The target was DNA-directed RNA polymerases I, II, and III subunit RPABC3, from Mesangiospermae.

Target sequence: MVETLFQDIFRVVGLDPDGKKFDKVTRIEAKSEQFDMYMQLDVNTDIYPLHEGDKFMMVLASTLNLDGTPDTGYFTPGGRKSLADKFEYVMNGKLYRISEEGSGANLKADIYVSFGGLLMMLKGDPSIAAKFELDQRLFILMRKADRQ

Starting binder sequence: SFEELEEELEFILEYVANEPNEEAGEVLLEFFIPEKAKRDPRAKRLIREVVRAYRKAAALPPEEAEEARGEAEGAFERFLEALREVLQ

Predicted starting complex, target first:
């Protein structure tokens, strides 16, 4: 049984909103197809191109093991498939900030992760914060629908 | 190939069960099927059956889930047959 910290379908709604700082990195803005969720995410678009209107499934997980067991770092000859085998783009990072903004019915949780310097800010209903902890290590996994 | 689509959908079923409700699960499963199939009424009906069945199986304790898992697998098999027919 796969257990995730967060999963959703996002659509790219903007690129480099504050101007481009690095040639091979794009900061995307994305909104959930189904929920009131907003994300800014730095992506190495040299290897994983994204454009406005693209839709992708995004997963945040604490382990890449398909059975949900903790990542031990041990390599087994003959290889178990990992969660990463089913996604097109994967980064490992660390959650460095959880905060809230707004008030009352407009209260939102903000989740911040650094993937080796590539930043994510995820904003949504306060309930999304329940599965996250400060300094937690996690993976982001992304896959487009695709294609034909 | 259709075999690649089948494998992808089998993988996604666990994530379908993680969605907060049936409608969200249906949207997720639809995300991974070709556009032609998204318009077919039979495929849409079977998507609902698959989502409901997998969520039901996931909600039960493991020792009580065997029958529900079998029903879910049957629904998925029927769904795959419908997809194969639509995509021919």
């Amino acid at each position: 049984m796969v257990e995730t910290l967060f999963q959703d379908i996002f659509r790219v709604v903007g690129l480099d909103p504050d101007g481009k700082k690095f040639d091979k990195v794009t900061r995307i803005e994305a909104k959930s197809e189904q929920f009131d969720m907003y994300m800014q995410l730095d992506v190495n678009t040299d290897i994983y191109p994204l454009h406005e209107g693209d839709k992708f499934m995004m997963v945040l997980a604490s382990t890449l093991n398909l059975d949900g067991t903790p990542d031990t770092g041990y390599f087994t000859p003959g290889g178990r498939k990992s969660l990463a085998d089913k996604f097109e783009y994967v980064m490992n990072g660390k959650l460095y900030r959880i905060s809230e903004e707004g008030s009352g019915a407009n209260l939102k949780a903000d989740i911040y992760v650094s993937f080796g310097g590539l930043l994510m800010m995820l904003k949504g209903d306060p309930s999304i914060a329940a599965k996250f902890e400060l300094d937690q290590r996690l993976f982001i996994l992304m896959r487009k629908a695709d294609r034909q | 190939s259709f075999e690649e689509l089948e494998e992808e959908l089998e993988f996604i079923l666990e994530y379908v069960a993680n969605e907060p409700n049936e409608e969200a699960g249906e949207v997720l499963l639809e995300f991974f099927i070709p556009e032609k199939a998204k318009r077919d009424p039979r495929a849409k009906r079977l998507i609902r059956e698959v989502v409901r069945a997998y969520r039901k199986a996931a909600a039960l304790p493991p020792e009580e889930a065997e029958e529900a898992r079998g029903e879910a697998e049957g629904a998925f098999e029927r769904f795959l047959e419908a997809l194969r027919e639509v995509l021919q």

Every structure and outcome described here was computed, and none was measured.

## Variant 1: arginine at position 27

The replacement V27->R, in the binder's second helix, left computed binding about level. Arginine rested against the target's Q34 as valine had, and its charge found no partner. Elsewhere, binder F11 lost touch with target L83, and binder Y15 with target V59. The starting design remained the incumbent.

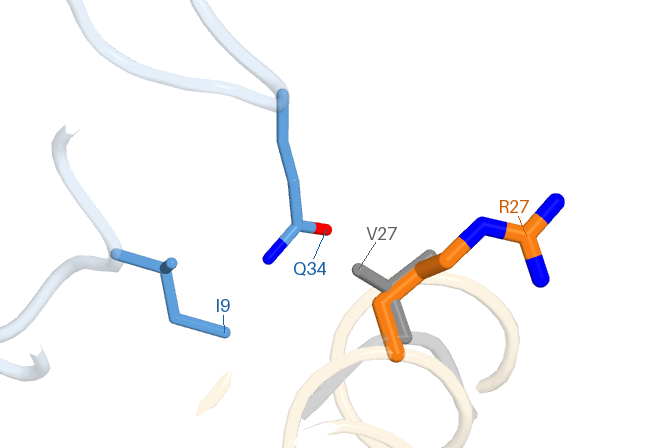
V27->R beside target I9 and Q34, with the old side chain in gray, the new one in orange and target residues in blue. In every panel, a dashed line is a polar contact in that particular model; only those that persist from model to model count as bonds in the text.

## Variant 2: the first helix and its loop

With Y15->F and N18->E in the first helix and P20->K in the following loop, computed binding went up, and this variant became the incumbent. Phenylalanine, lacking tyrosine's hydroxyl, kept the contacts with target V2, T4, Q7, M57, V59 and F87 and added L83. Glutamate gave up asparagine's hydrogen bonds to target Q7 and the V2 backbone, while lysine lay against target F35 as proline had. A less polar ring may have suited its largely hydrophobic surroundings, but no single replacement could be credited.

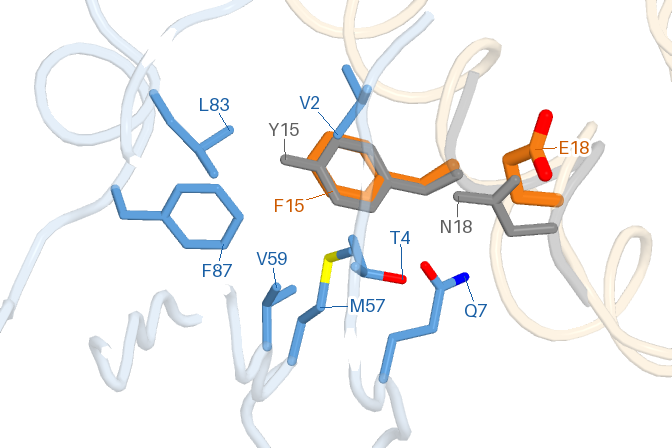
Y15->F and N18->E among target V2, T4, Q7, M57, V59, L83 and F87.

## Variant 3: positions 8 and 32

Pairing E8->D in the first helix with F32->M in the second sent computed binding down, and neither was kept. Glutamate had formed a salt bridge with target R143; aspartate bridged to K86 and R147 as well. Phenylalanine had touched target M57, R143 and A145, of which methionine retained only R143. Lost aromatic packing may have outweighed the added charge pairs, even though binder I12 and F31 picked up contact with target M57.

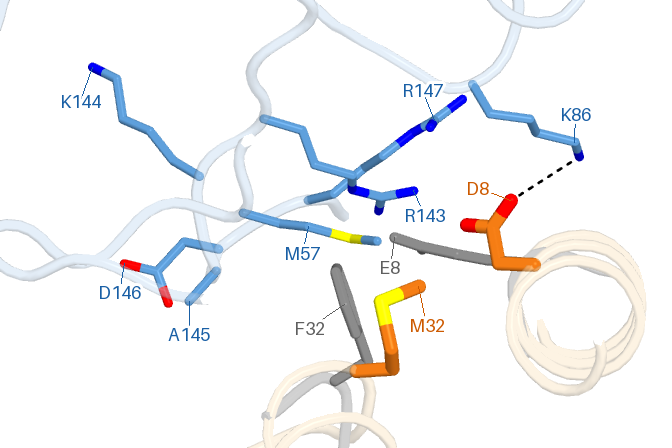
E8->D and F32->M near target M57, K86, R143, A145 and R147.

## Variant 4: threonine at position 11

After F11->T in the first helix, computed binding went down sharply, so the incumbent stood. The phenyl ring had nestled against target L83, K86 and F87, whereas the threonine variant could not be placed reliably on the target. A small polar side chain probably could not cover this patch of nonpolar groups, which included the lysine's hydrocarbon stem.

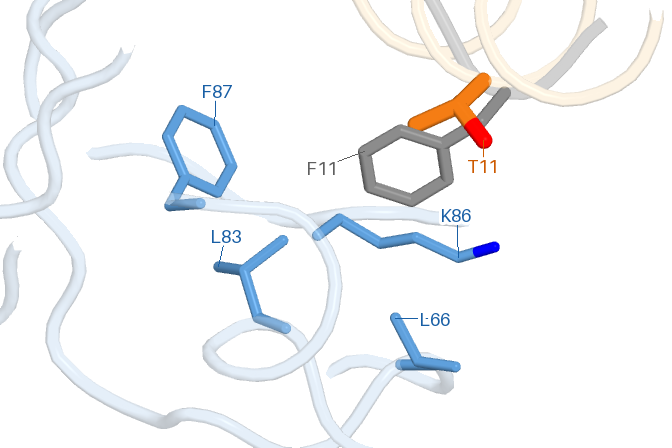
F11->T, laid onto the earlier design's pose, with target L66, L83, K86 and F87.

## Variant 5: valine at position 17

Computed binding went up with A17->V, and the replacement was carried forward. Neither alanine nor valine made consistent contact with the target from this position in the first helix, so the contacts did not explain the gain.

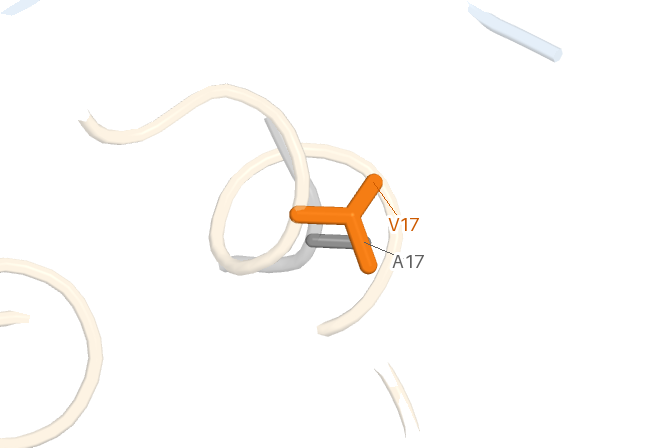
A17->V, with no target residue close enough to be drawn.

## Variant 6: two aromatic side chains

The combination of E8->W and L28->Y took computed binding up and gave a new incumbent. Tryptophan exchanged glutamate's salt bridges to target R143 and R147 for packing against K86, F87 and R143, a plausible fit because an indole can lie along both aromatic and long cationic side chains. In the second helix, tyrosine preserved leucine's contacts with target I9 and M57. Binder F11 also reached target V2, and binder I12 reached target M57. This variant alone could not apportion the gain.

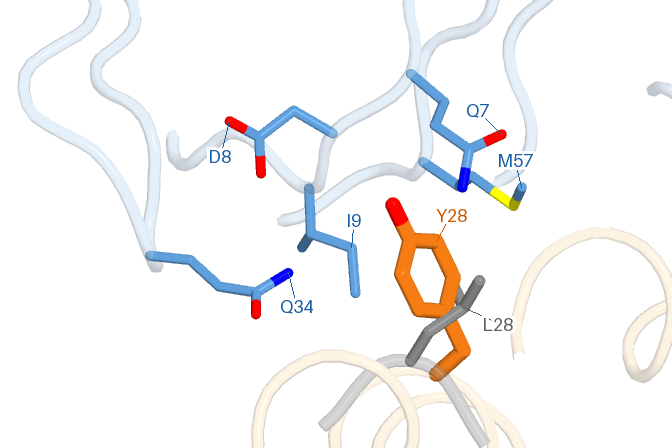
L28->Y with target Q7, D8, I9, Q34 and M57.

## Variant 7: glutamate at position 8

The reversal W8->E drove computed binding far down, and tryptophan stayed. Glutamate formed a salt bridge with target R143 but did not cover K86 and F87, and the contacts recently gained by binder F11 and I12 disappeared. Because binder Y28 was unchanged, the comparison isolated tryptophan's contribution: its broad surface was apparently worth more than this charge pair.

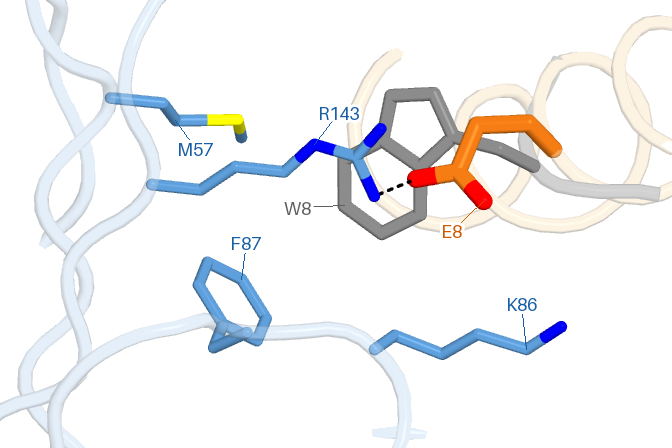
W8->E beside target M57, K86, F87 and R143.

## Variant 8: positions 14, 28 and 32

When E14->M, Y28->F and F32->P were made together, computed binding went down steeply, and all were discarded. No dependable arrangement of the complex emerged. In the incumbent, E14 had hydrogen-bonded to the backbone of target V2, Y28 had lain against target I9 and M57, and F32 against target M57 and A145. Methionine could not supply that hydrogen bond, and proline may have distorted the second helix, but the separate effects remained unknown.

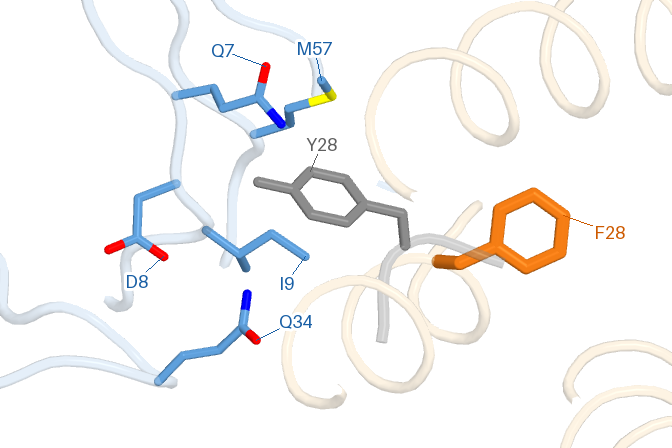
Y28->F, superimposed on the earlier design's pose, with target Q7, D8, I9, Q34 and M57.

## Variant 9: asparagine at position 18

With E18->N, which restored the starting residue, computed binding went up, and the variant took over as incumbent. Glutamate had only grazed target Q7, whereas asparagine hydrogen-bonded to both T4 and Q7. Its short amide, able to donate as well as accept hydrogen bonds, seemed well matched to these neutral polar partners. The gain in variant 2 had therefore probably come from the other replacements.

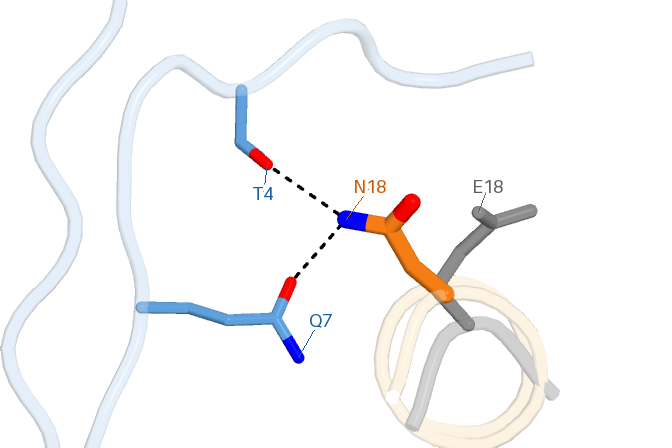
E18->N next to target T4 and Q7.

## Variant 10: serine at position 15

F15->S brought computed binding down by a wide margin and was not retained. Phenylalanine had sat among target V2, T4, Q7, M57, V59 and F87, while serine merely brushed Q7. The neighbouring binder residue E14 also lost its hold on target V2. Removing the ring presumably left a gap that new contacts from binder Y28 to target D8 and Q34 could not offset.

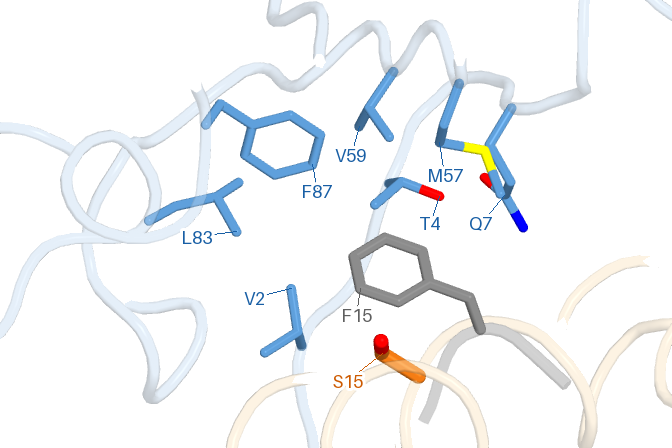
F15->S among target V2, T4, Q7, M57, V59, L83 and F87.

## Variant 11: isoleucine at position 31

Computed binding went down with F31->I in the second helix, leaving the incumbent in place. The ring had spanned target I9, K55, F56, K144 and A145, but isoleucine reached only I9 and A145, and several contacts elsewhere were rearranged. Hydrophobic character alone seemed insufficient without the length and flat face of phenylalanine.

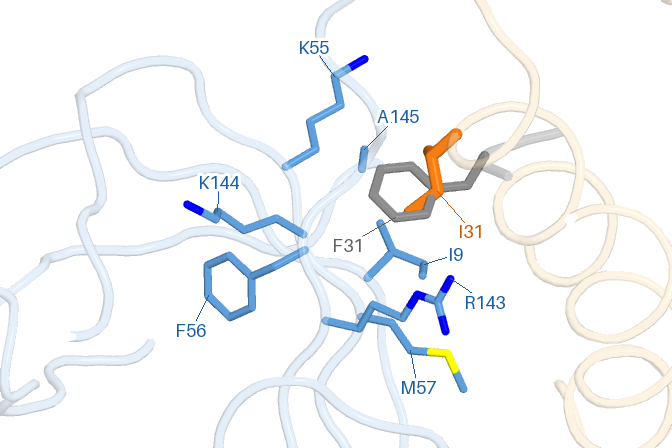
F31->I with target I9, K55, F56, K144 and A145.

## Variant 12: tyrosine at position 8

On the replacement W8->Y, computed binding went far down, so tryptophan was retained. Tyrosine still lay along target K86 and R143 but missed F87. Binder F11 and F15 both lost target V2, and F11 also lost target L66. The position apparently called for the larger indole, since aromatic character by itself did not preserve the packing.

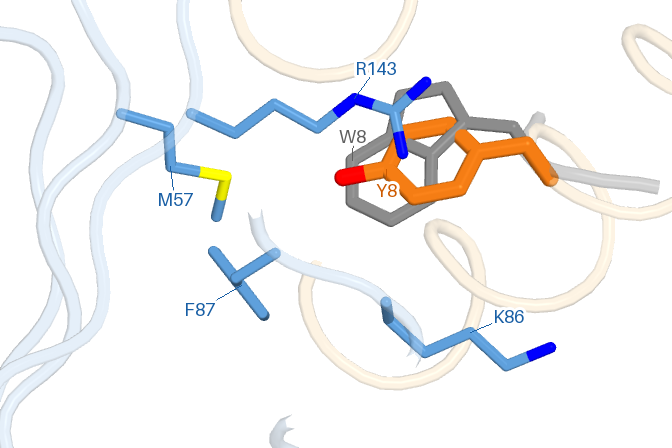
W8->Y near target M57, K86, F87 and R143.

## Variant 13: positions 18, 27 and 87

Together, N18->Q, V27->R and L87->E pushed computed binding down heavily, and the incumbent was unchanged. Glutamine lost asparagine's hydrogen bonds to target T4 and Q7. Arginine formed a salt bridge with target E33 but came close to the like-charged K55. Binder position 87, in the fifth helix, had no lasting target contact before or after. The binder also shifted on the target, parting its W8 from target R143 and its F11 from target L66 and K86. V27->R alone had been neutral in the starting design, which pointed tentatively to the other replacements or to the combination.

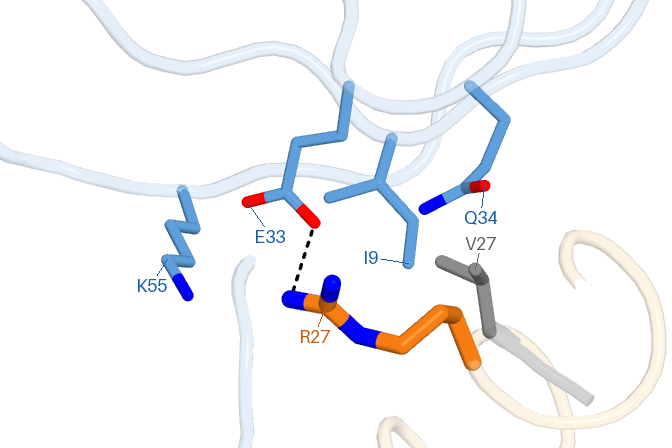
V27->R with target I9, E33, Q34 and K55.

## Variant 14: serine at position 28

Y28->S sent computed binding down sharply and was set aside. In the incumbent, tyrosine had packed against target Q7, I9 and M57 while hydrogen-bonding to Q7 and the backbone of D8. With serine, the binder's placement became uncertain. Serine also carried a hydroxyl, but was probably too short to reach those polar partners or cover the hydrophobic ones.

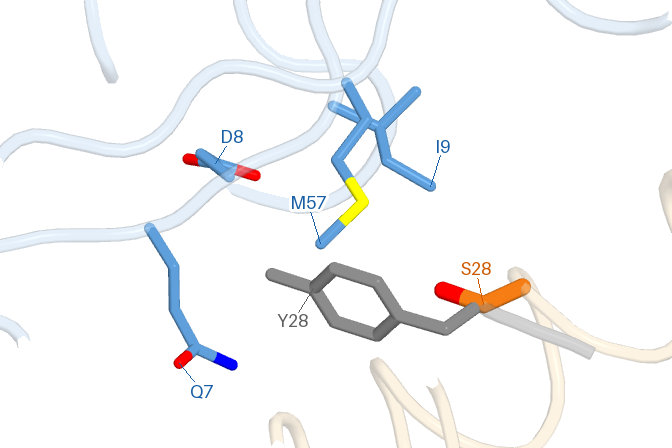
Y28->S, laid onto the earlier design's pose, with target Q7, D8, I9 and M57.

## Variant 15: neighbours in the loop

With E19->Y and K20->I, computed binding went down a long way, and the incumbent kept its loop. Glutamate had hydrogen-bonded to target Q7, and lysine had leaned on target F35. The variant yielded no trustworthy bound structure, so its new contacts were unknown. Loss of the hydrogen bond or a change in loop shape may have contributed.

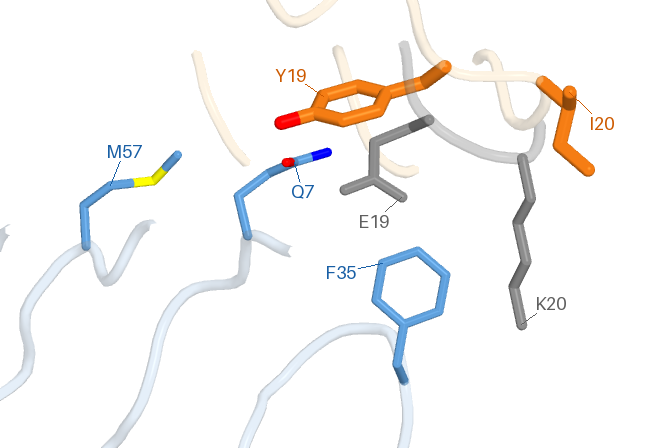
E19->Y and K20->I, superimposed on the earlier design's pose, with target Q7, F35 and M57.

## Variant 16: aspartate at position 8

Computed binding went down with W8->D, which was not adopted. Aspartate formed salt bridges with target K86 and R143 in place of tryptophan's packing on those residues and F87. The loss was smaller than with glutamate or tyrosine, although glutamate had been compared with an earlier incumbent. Pairing with both positive charges may have partly compensated for the missing indole, as size alone did not account for the order.

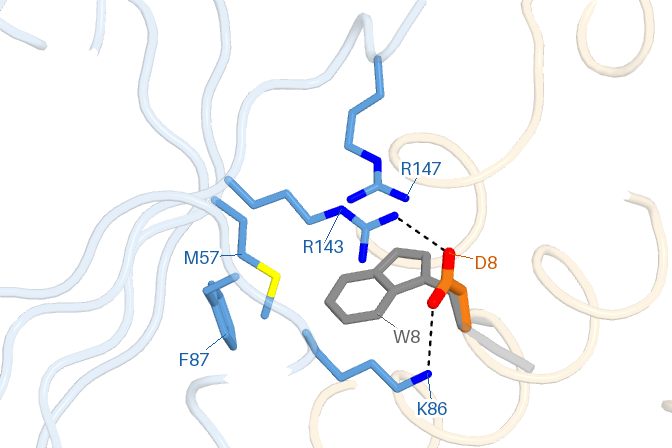
W8->D beside target M57, K86, F87, R143 and R147.

## What the predictions favored

Variant 9 was the best design overall, with computed binding far above that of the start. It carried E8->W, Y15->F, A17->V, P20->K and L28->Y, with asparagine back at position 18, and its interface was predicted with confidence.

Final binder sequence: SFEELEEWLEFILEFVVNEKNEEAGEVYLEFFIPEKAKRDPRAKRLIREVVRAYRKAAALPPEEAEEARGEAEGAFERFLEALREVLQ

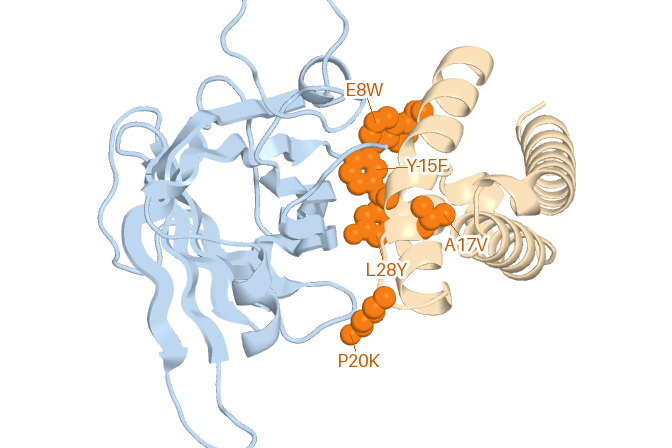
The whole final complex, with the target in pale blue, the binder in pale orange and side chains that differ from the start as orange spheres.

The predictions favored large aromatic side chains on the binder's first two helices. In the first, these were tryptophan at 8 against target K86, F87 and R143, phenylalanine at 11 against V2, L66, L83 and K86, and phenylalanine at 15 between the target's N-terminal residues and M57, V59 and F87. In the second, they were tyrosine at 28 over target I9 and M57, and phenylalanine at 31 reaching target K55, F56 and K144.

Around this packing, the favored design hydrogen-bonded to target Q7 through N18, E19, Y28 and the F15 backbone, with asparagine preferred to glutamate at 18. Valine was preferred to alanine at 17 for no evident reason, and position 27 tolerated arginine as a lone replacement. On weaker evidence from combined replacements, E14, E19, K20 and F32 were best left alone. Above all, the predictions argued against small polar residues at 11, 15 or 28, a shorter aliphatic side chain at 31, and trading the indole at 8 for a smaller ring or for salt bridges.